Student: How does a small protein grip a site made of greasy side chains and strands whose polar backbone needs hydrogen-bond partners? The target is dehydrogenase/reductase SDR family member 11-like, from Actinopteri, and the design is a 67-residue minibinder.

Target: TLTWLTAHLLIFSFCSVLGHLVGPVNDVHFYAATKFAVTALTEGLRQELREAKSHIRATSISPGVVDTEFGYRMYSDDPSKAEALYSRHKNLSGLDVAQAVLYVLGAPPHVQIGEILLRPVEQQL

Starting design: ENYVVTLDRDDDGRPVLTIRFEDEPEPILTFIFDSPDDVTPEEIDDNTRAIPFRHGGVPFLLVPIRN

Tutor: It has to satisfy the backbone while covering the side chains. Here the binder's first and sixth strands pair with target strands, and nearby side chains meet a helix. All structures and outcomes are computed, so a prediction rather than an assay decides each verdict. Each round is compared with the template, the best design so far.

Student: Is predicted binding stronger or weaker with F53W/L61D?

Tutor: Much weaker. In the template, binder Phe53 touches target Ile11, and binder Leu61 pairs its backbone with target Phe12. The variant has no reliable placement, so its contacts are unknown. Aspartate is charged and a poor strand former, which may disturb the pairing, but the bulkier tryptophan could also be responsible.

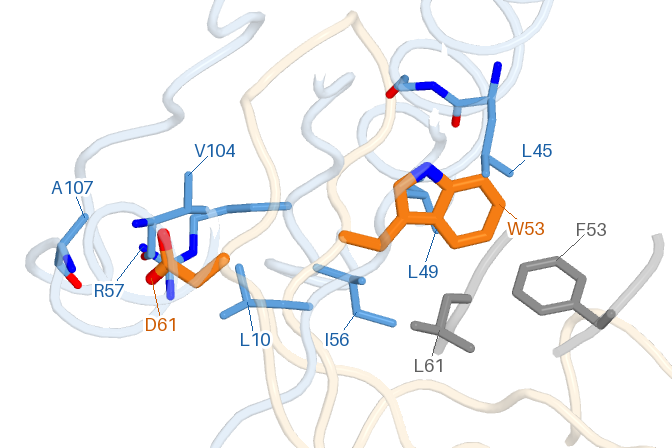
F53W/L61D laid onto the template's pose, with old side chains gray, new ones orange, and target residues including Leu10, Leu45 and Leu49 blue. Each close-up shows one of several predicted models, with close polar atoms joined by dashes; the discussion ignores those that don't recur across predictions.

Student: Suppose someone swaps in F21Y/F60Y. Is that a predicted upgrade?

Tutor: No, more of a wash. Binder residue 21 still touches target Ser54 and now hydrogen-bonds to the backbones of Lys53 and Ser54. On the sixth strand, binder Tyr60 keeps target Ile11 and Ser13 but loses Thr42 and Leu45 on the helix. The gain and loss may cancel.

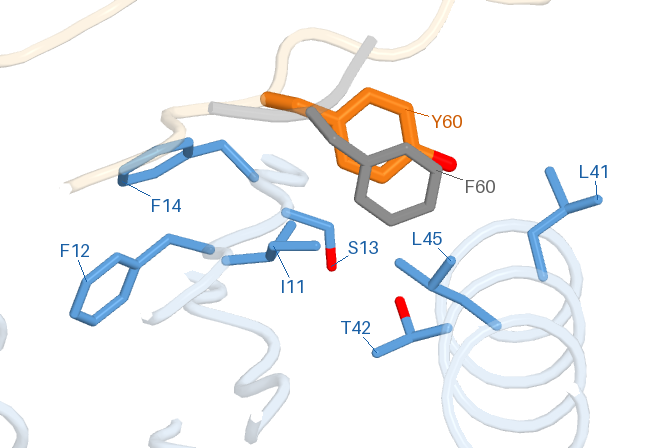
F60Y with target Ile11, Ser13, Thr42 and Leu45.

Student: Is V4H/L7V a gain or a loss for modelled binding?

Tutor: Seemingly a loss. On the template's first strand, Val4 only grazes the target, while Leu7 pairs with target Leu2 and rests against Leu2 and Trp4. The variant cannot be placed with confidence. A shorter side chain at 7 may cover that patch less well, though the histidine's effect cannot be separated.

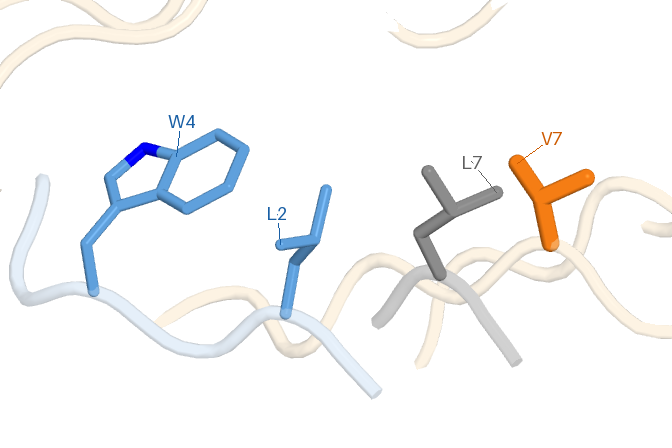
L7V with target Leu2 and Trp4.

Student: Going by the predictions, would I regret ordering F60L/V63L?

Tutor: Not really; expected binding is about unchanged. Binder Leu60 keeps target Ile11, Ser13 and Leu45, losing Thr42. Binder Leu63 retains its backbone bond to target Leu10 and its contact with Phe12, and adds Leu105, while binder Phe53 leaves target Ile11. Position 60 apparently can manage without a ring.

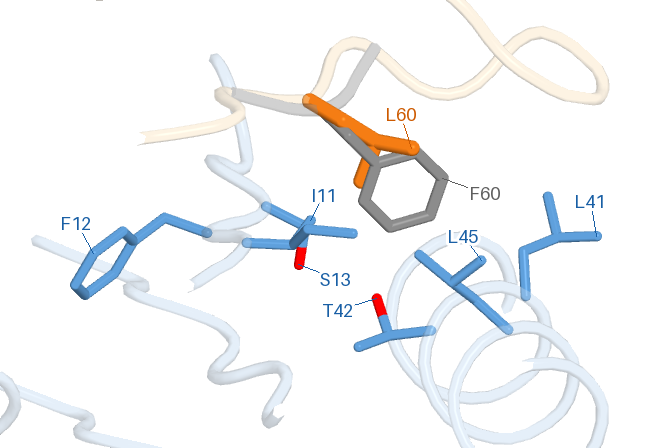
F60L with target Ile11, Ser13, Thr42 and Leu45.

Student: Pick the word for predicted binding with E1R/I51V: stronger or weaker?

Tutor: Neither; about equal. Binder residue 1 only brushes target Ala7 with either charge. On the fifth strand, valine at 51 meets target Trp4 as isoleucine does, suggesting that a slightly smaller branched hydrophobic group suffices.

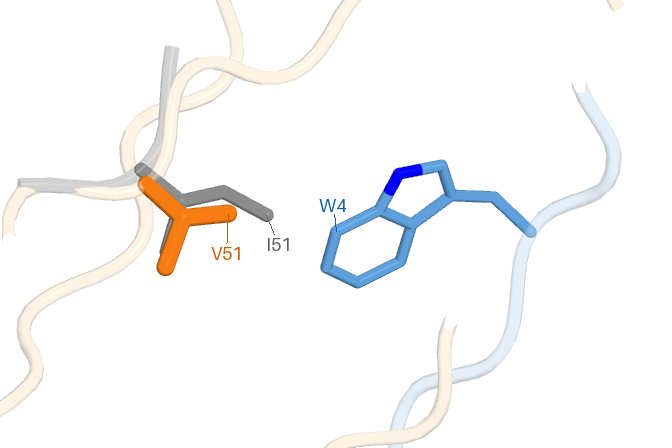
I51V with target Trp4.

Student: Would P36A/I65E be a computed upgrade?

Tutor: No, it comes out about level. Binder position 36 has no lasting target contact either way. In the binder's closing loop, Glu65 gives up isoleucine's contacts with target Leu10 and Leu105, but still touches His8 and keeps its backbone bonds to Thr6 and His8. The backbone may matter more here than the side chain.

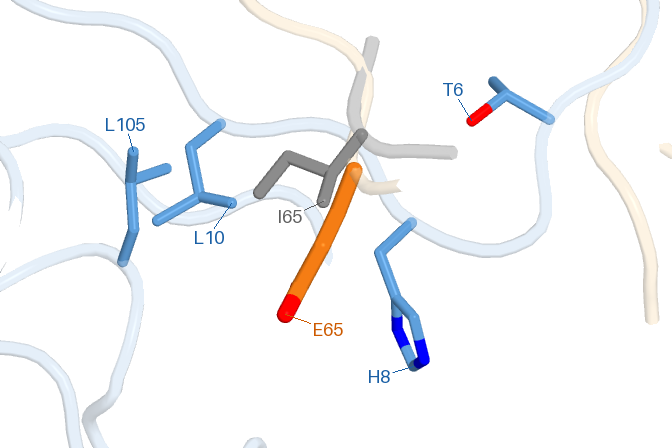
I65E with target Thr6, His8, Leu10 and Leu105.

Student: Do you read I51Y/L61S as a gain or a loss?

Tutor: A predicted loss. The template sets Ile51 against target Trp4 and pairs Leu61 with target Phe12, but the variant has no dependable pose to compare. Tyrosine may crowd the tryptophan, or serine may support the pairing strand less well.

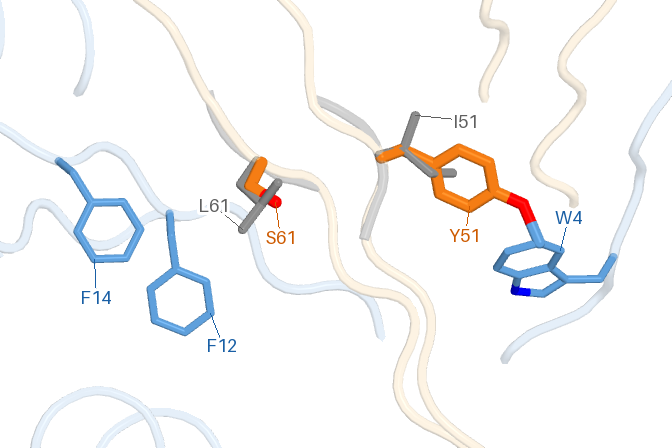
I51Y/L61S with target Trp4, Phe12 and Phe14.

Student: Is V5I/I51N something I'd regret ordering?

Tutor: Probably; predicted binding gets worse. Binder Val5 pairs with target Trp4 and touches Trp4 and Leu9, and binder Ile51 also meets Trp4. The new contacts are too uncertain to describe. Polar asparagine may be a poor cover for that ring, or isoleucine may be too large at 5.

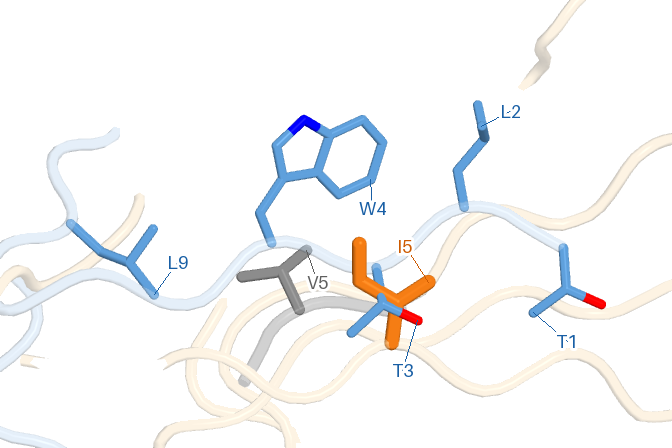
V5I laid onto the template's pose, with target Leu2, Trp4 and Leu9.

Student: Stronger or weaker in the predictions with E42F/R49P?

Tutor: Much stronger, and this becomes the template. Binder position 42 has no steady target contact before or after, and Pro49 touches target Trp4 as arginine does. Elsewhere, binder Pro59 gains a backbone bond to target Phe14, binder Leu29 reaches target Leu45, and binder Tyr3 moves its hydrogen bond from the backbone of target Ser54 to that of His55. Binder Ile19 and Ile28 lose target Ile56 and Ser54, respectively.

Proline restricts the backbone, so it might favor a shape that extends the strand pairing. The local contacts don't explain the gain, however, and neither edit can take sole credit.

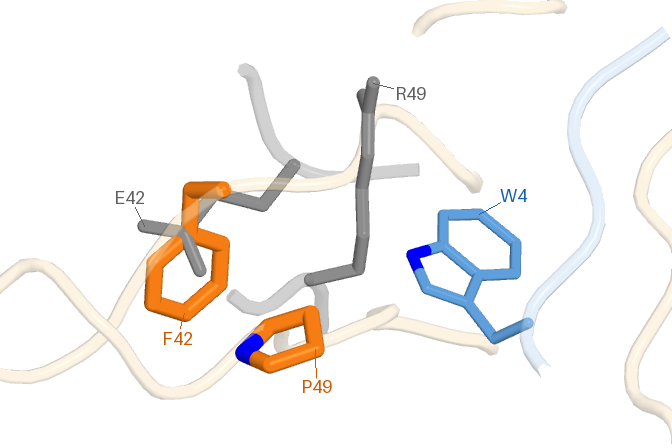
E42F/R49P with target Trp4.

Student: Suppose V5Y/N67M goes into that template. Is it an upgrade?

Tutor: No, a large predicted downgrade. Binder Tyr5 keeps valine's contacts and adds target Thr6, but binder Leu7 stops resting on target Leu2. At the binder's end, Met67 trades a hydrogen bond to the backbone of target Ala7 for contact with His8. The ring may displace the first strand, and the lost bond may also cost something.

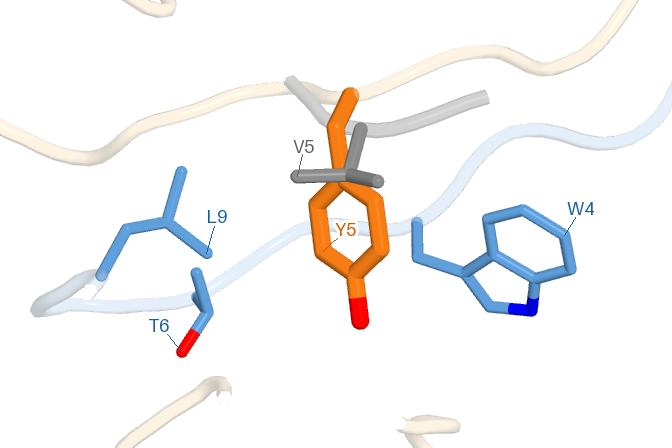
V5Y with target Trp4, Thr6 and Leu9.

Student: Is N2L/I28L a gain or a loss, in your view?

Tutor: Seemingly a loss in modelled binding. Binder residue 2 keeps target Leu5 but trades Thr6 for Ala7, and binder residue 28 shifts from target Ala52 to Ser54. Binder Pro59 loses its bond to target Phe14, and binder Leu29 leaves target Leu45, suggesting that the interface shifts well beyond the edits.

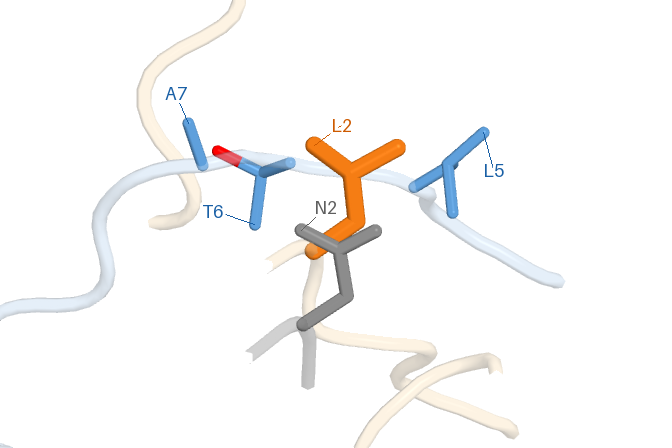
N2L with target Leu5, Thr6 and Ala7.

Student: Would I regret ordering G56M/N67H?

Tutor: Probably; computed binding drops. Binder Met56 rests on target Leu41, which glycine hardly reaches, but His67 loses asparagine's bond to target Ala7 and only skims Ala7 and His8. Binder Leu29 also leaves target Leu45. The added hydrophobic contact apparently fails to offset the other changes.

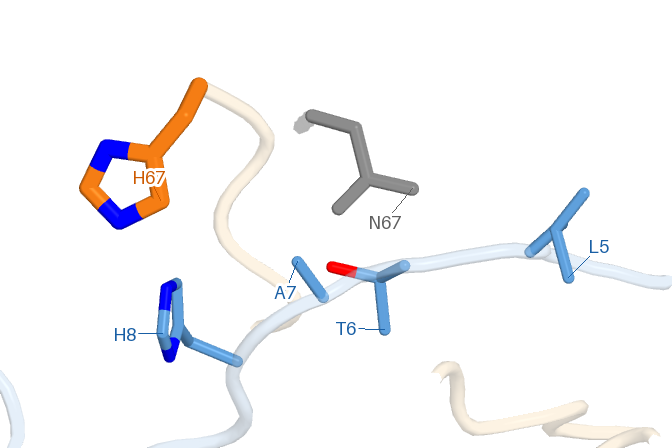
N67H with target Ala7 and His8.

Student: Which word fits I19F/V58S, stronger or weaker?

Tutor: Much weaker, by prediction. Binder Phe19 keeps target Leu9 and adds Ile56. On the sixth strand, Ser58 keeps target Leu41 but loses Val38, and neighboring Pro59 loses its bond to target Phe14. A small polar group probably suits this greasy helix face poorly, though crowding at 19 is also possible.

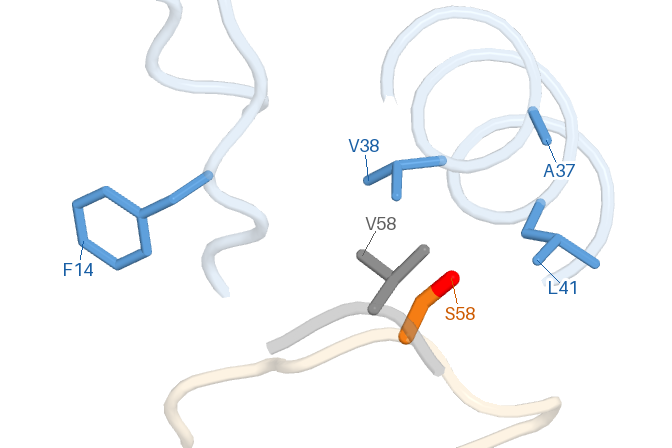
V58S with target Phe14, Val38 and Leu41.

Student: Would swapping in V5F/D8S be an upgrade?

Tutor: No, a large downgrade in expected binding. Binder Phe5 adds target Thr6 while binder Leu7 loses its packing against target Leu2, just as with tyrosine at 5. That repetition suggests a ring fits badly here. Binder Ser8 also loses aspartate's hydrogen bond to target Thr1, though it still touches it, so the blame may be shared.

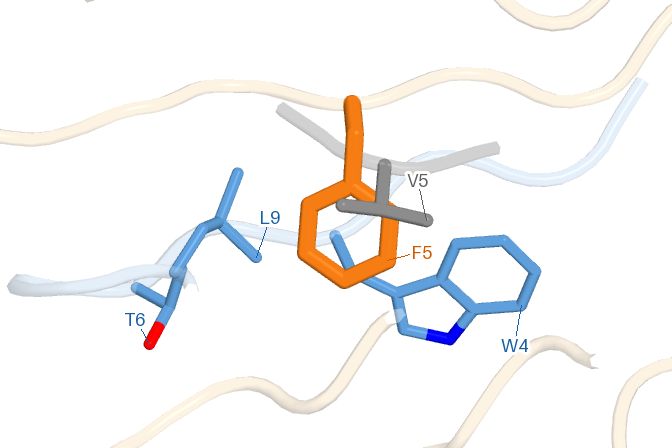
V5F with target Trp4, Thr6 and Leu9.

Student: Does N2H/N67D come out as a gain or a loss?

Tutor: A predicted loss. Binder His2 keeps target Leu5 and Thr6 and adds Ala7, but Asp67 loses the bond to the backbone of target Ala7. Unlike asparagine, aspartate has no side-chain amide to donate a hydrogen bond, which may explain that. The pairing of binder Pro59 with target Phe14 disappears too.

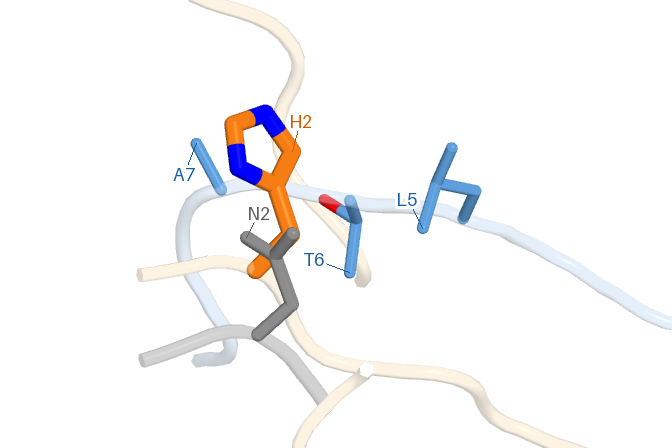
N2H with target Leu5, Thr6 and Ala7.

Student: Is F60W/I65A an order I'd regret?

Tutor: No, it improves predicted binding and becomes the template. Binder Trp60 keeps target Ile11, Ser13 and Leu45 and adds Leu41 and Thr42. Binder Ala65 keeps its backbone bond and contact with target His8 but loses Thr6, Leu10 and Leu105. Elsewhere, binder Ile44 and Thr48 reach target Leu102.

The larger ring plausibly fills the space between strand and helix better than phenylalanine, tyrosine or leucine, although neither edit is tested alone.

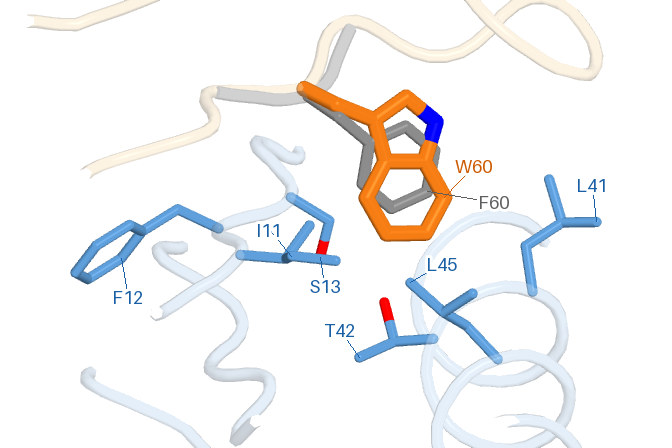
F60W with target Ile11, Ser13, Leu41, Thr42 and Leu45.

Student: Is modelled binding stronger or weaker with T6M/I51W?

Tutor: Much weaker. Binder Met6 reaches target Thr1, where threonine only grazes Leu2 and Thr3. Binder Trp51 keeps target Trp4 but loses Leu2, while binder Val5 and Tyr3 lose their packing against target Trp4 and Leu9, respectively. Bulk at 51 may push the first strand out of position.

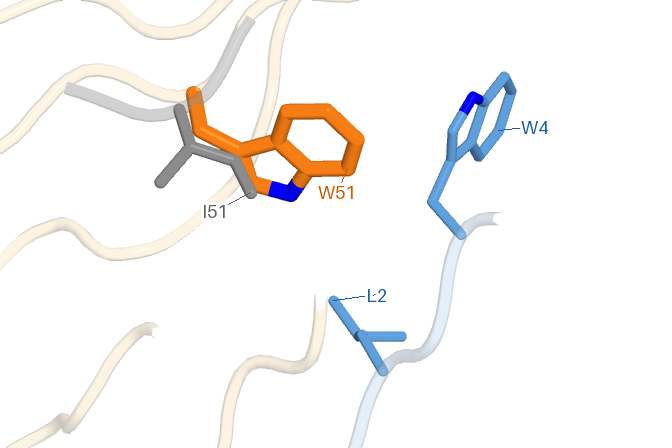
I51W with target Leu2 and Trp4.

Student: Suppose someone makes F53V/A65G. Is that an upgrade?

Tutor: No, a large predicted downgrade. Binder Val53 loses phenylalanine's faint contact with target Ile11. Binder Gly65 keeps the backbone bond to target His8 and regains one to Thr6, but no longer packs against His8. Glycine may loosen the loop, or Phe53 may support the binder's own fold; the contacts alone don't explain so large a drop.

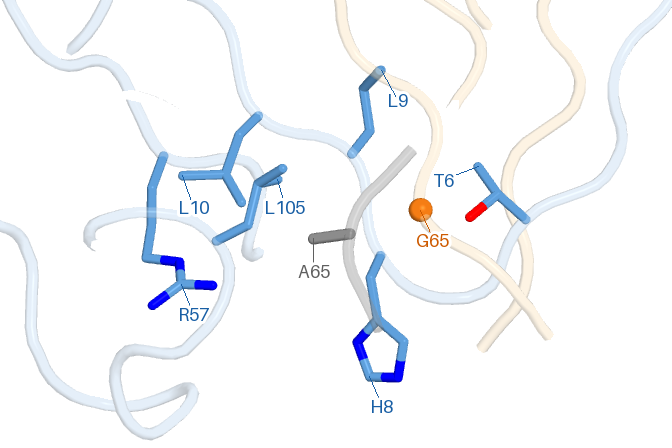
A65G with target Thr6, His8, Leu10 and Leu105.

Student: Which design comes out best overall?

Tutor: The one carrying E42F/R49P/F60W/I65A. It is predicted to bind far better than the start, with a confidently modelled interface.

Final design: ENYVVTLDRDDDGRPVLTIRFEDEPEPILTFIFDSPDDVTPFEIDDNTPAIPFRHGGVPWLLVPARN

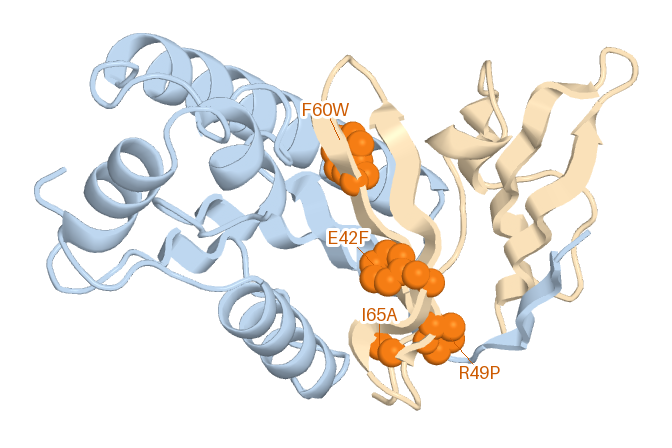
The final complex, with the target pale blue, the binder pale orange and the side chains that differ from the start as orange spheres.

Student: So what does this target want from a binder?

Tutor: The predictions favor backbone pairing along both stretches of target strand. Binder positions 3, 5 and 7 pair with target Thr6, Trp4 and Leu2, and binder positions 59, 61, 63 and 65 with target Phe14, Phe12, Leu10 and His8.

Side-chain preferences are inferences, because the edits come in pairs. Around target Trp4, the predictions favor compact hydrophobic groups: valine at binder position 5 and isoleucine or valine at 51. Toward the target helix, they favor valine at 58 and a large hydrophobic group at 60, with tryptophan faring best alongside Ala65. They also favor keeping the binder's Phe42 and Pro49 together, along with Phe53, Leu61 and the asparagines at 2 and 67.

They disfavor rings at binder positions 5 and 51, polar replacements at 51, 58 and 61, and possibly glycine at 65. An added contact seems to be worth little when it unsettles the strand pairing or the packing around it.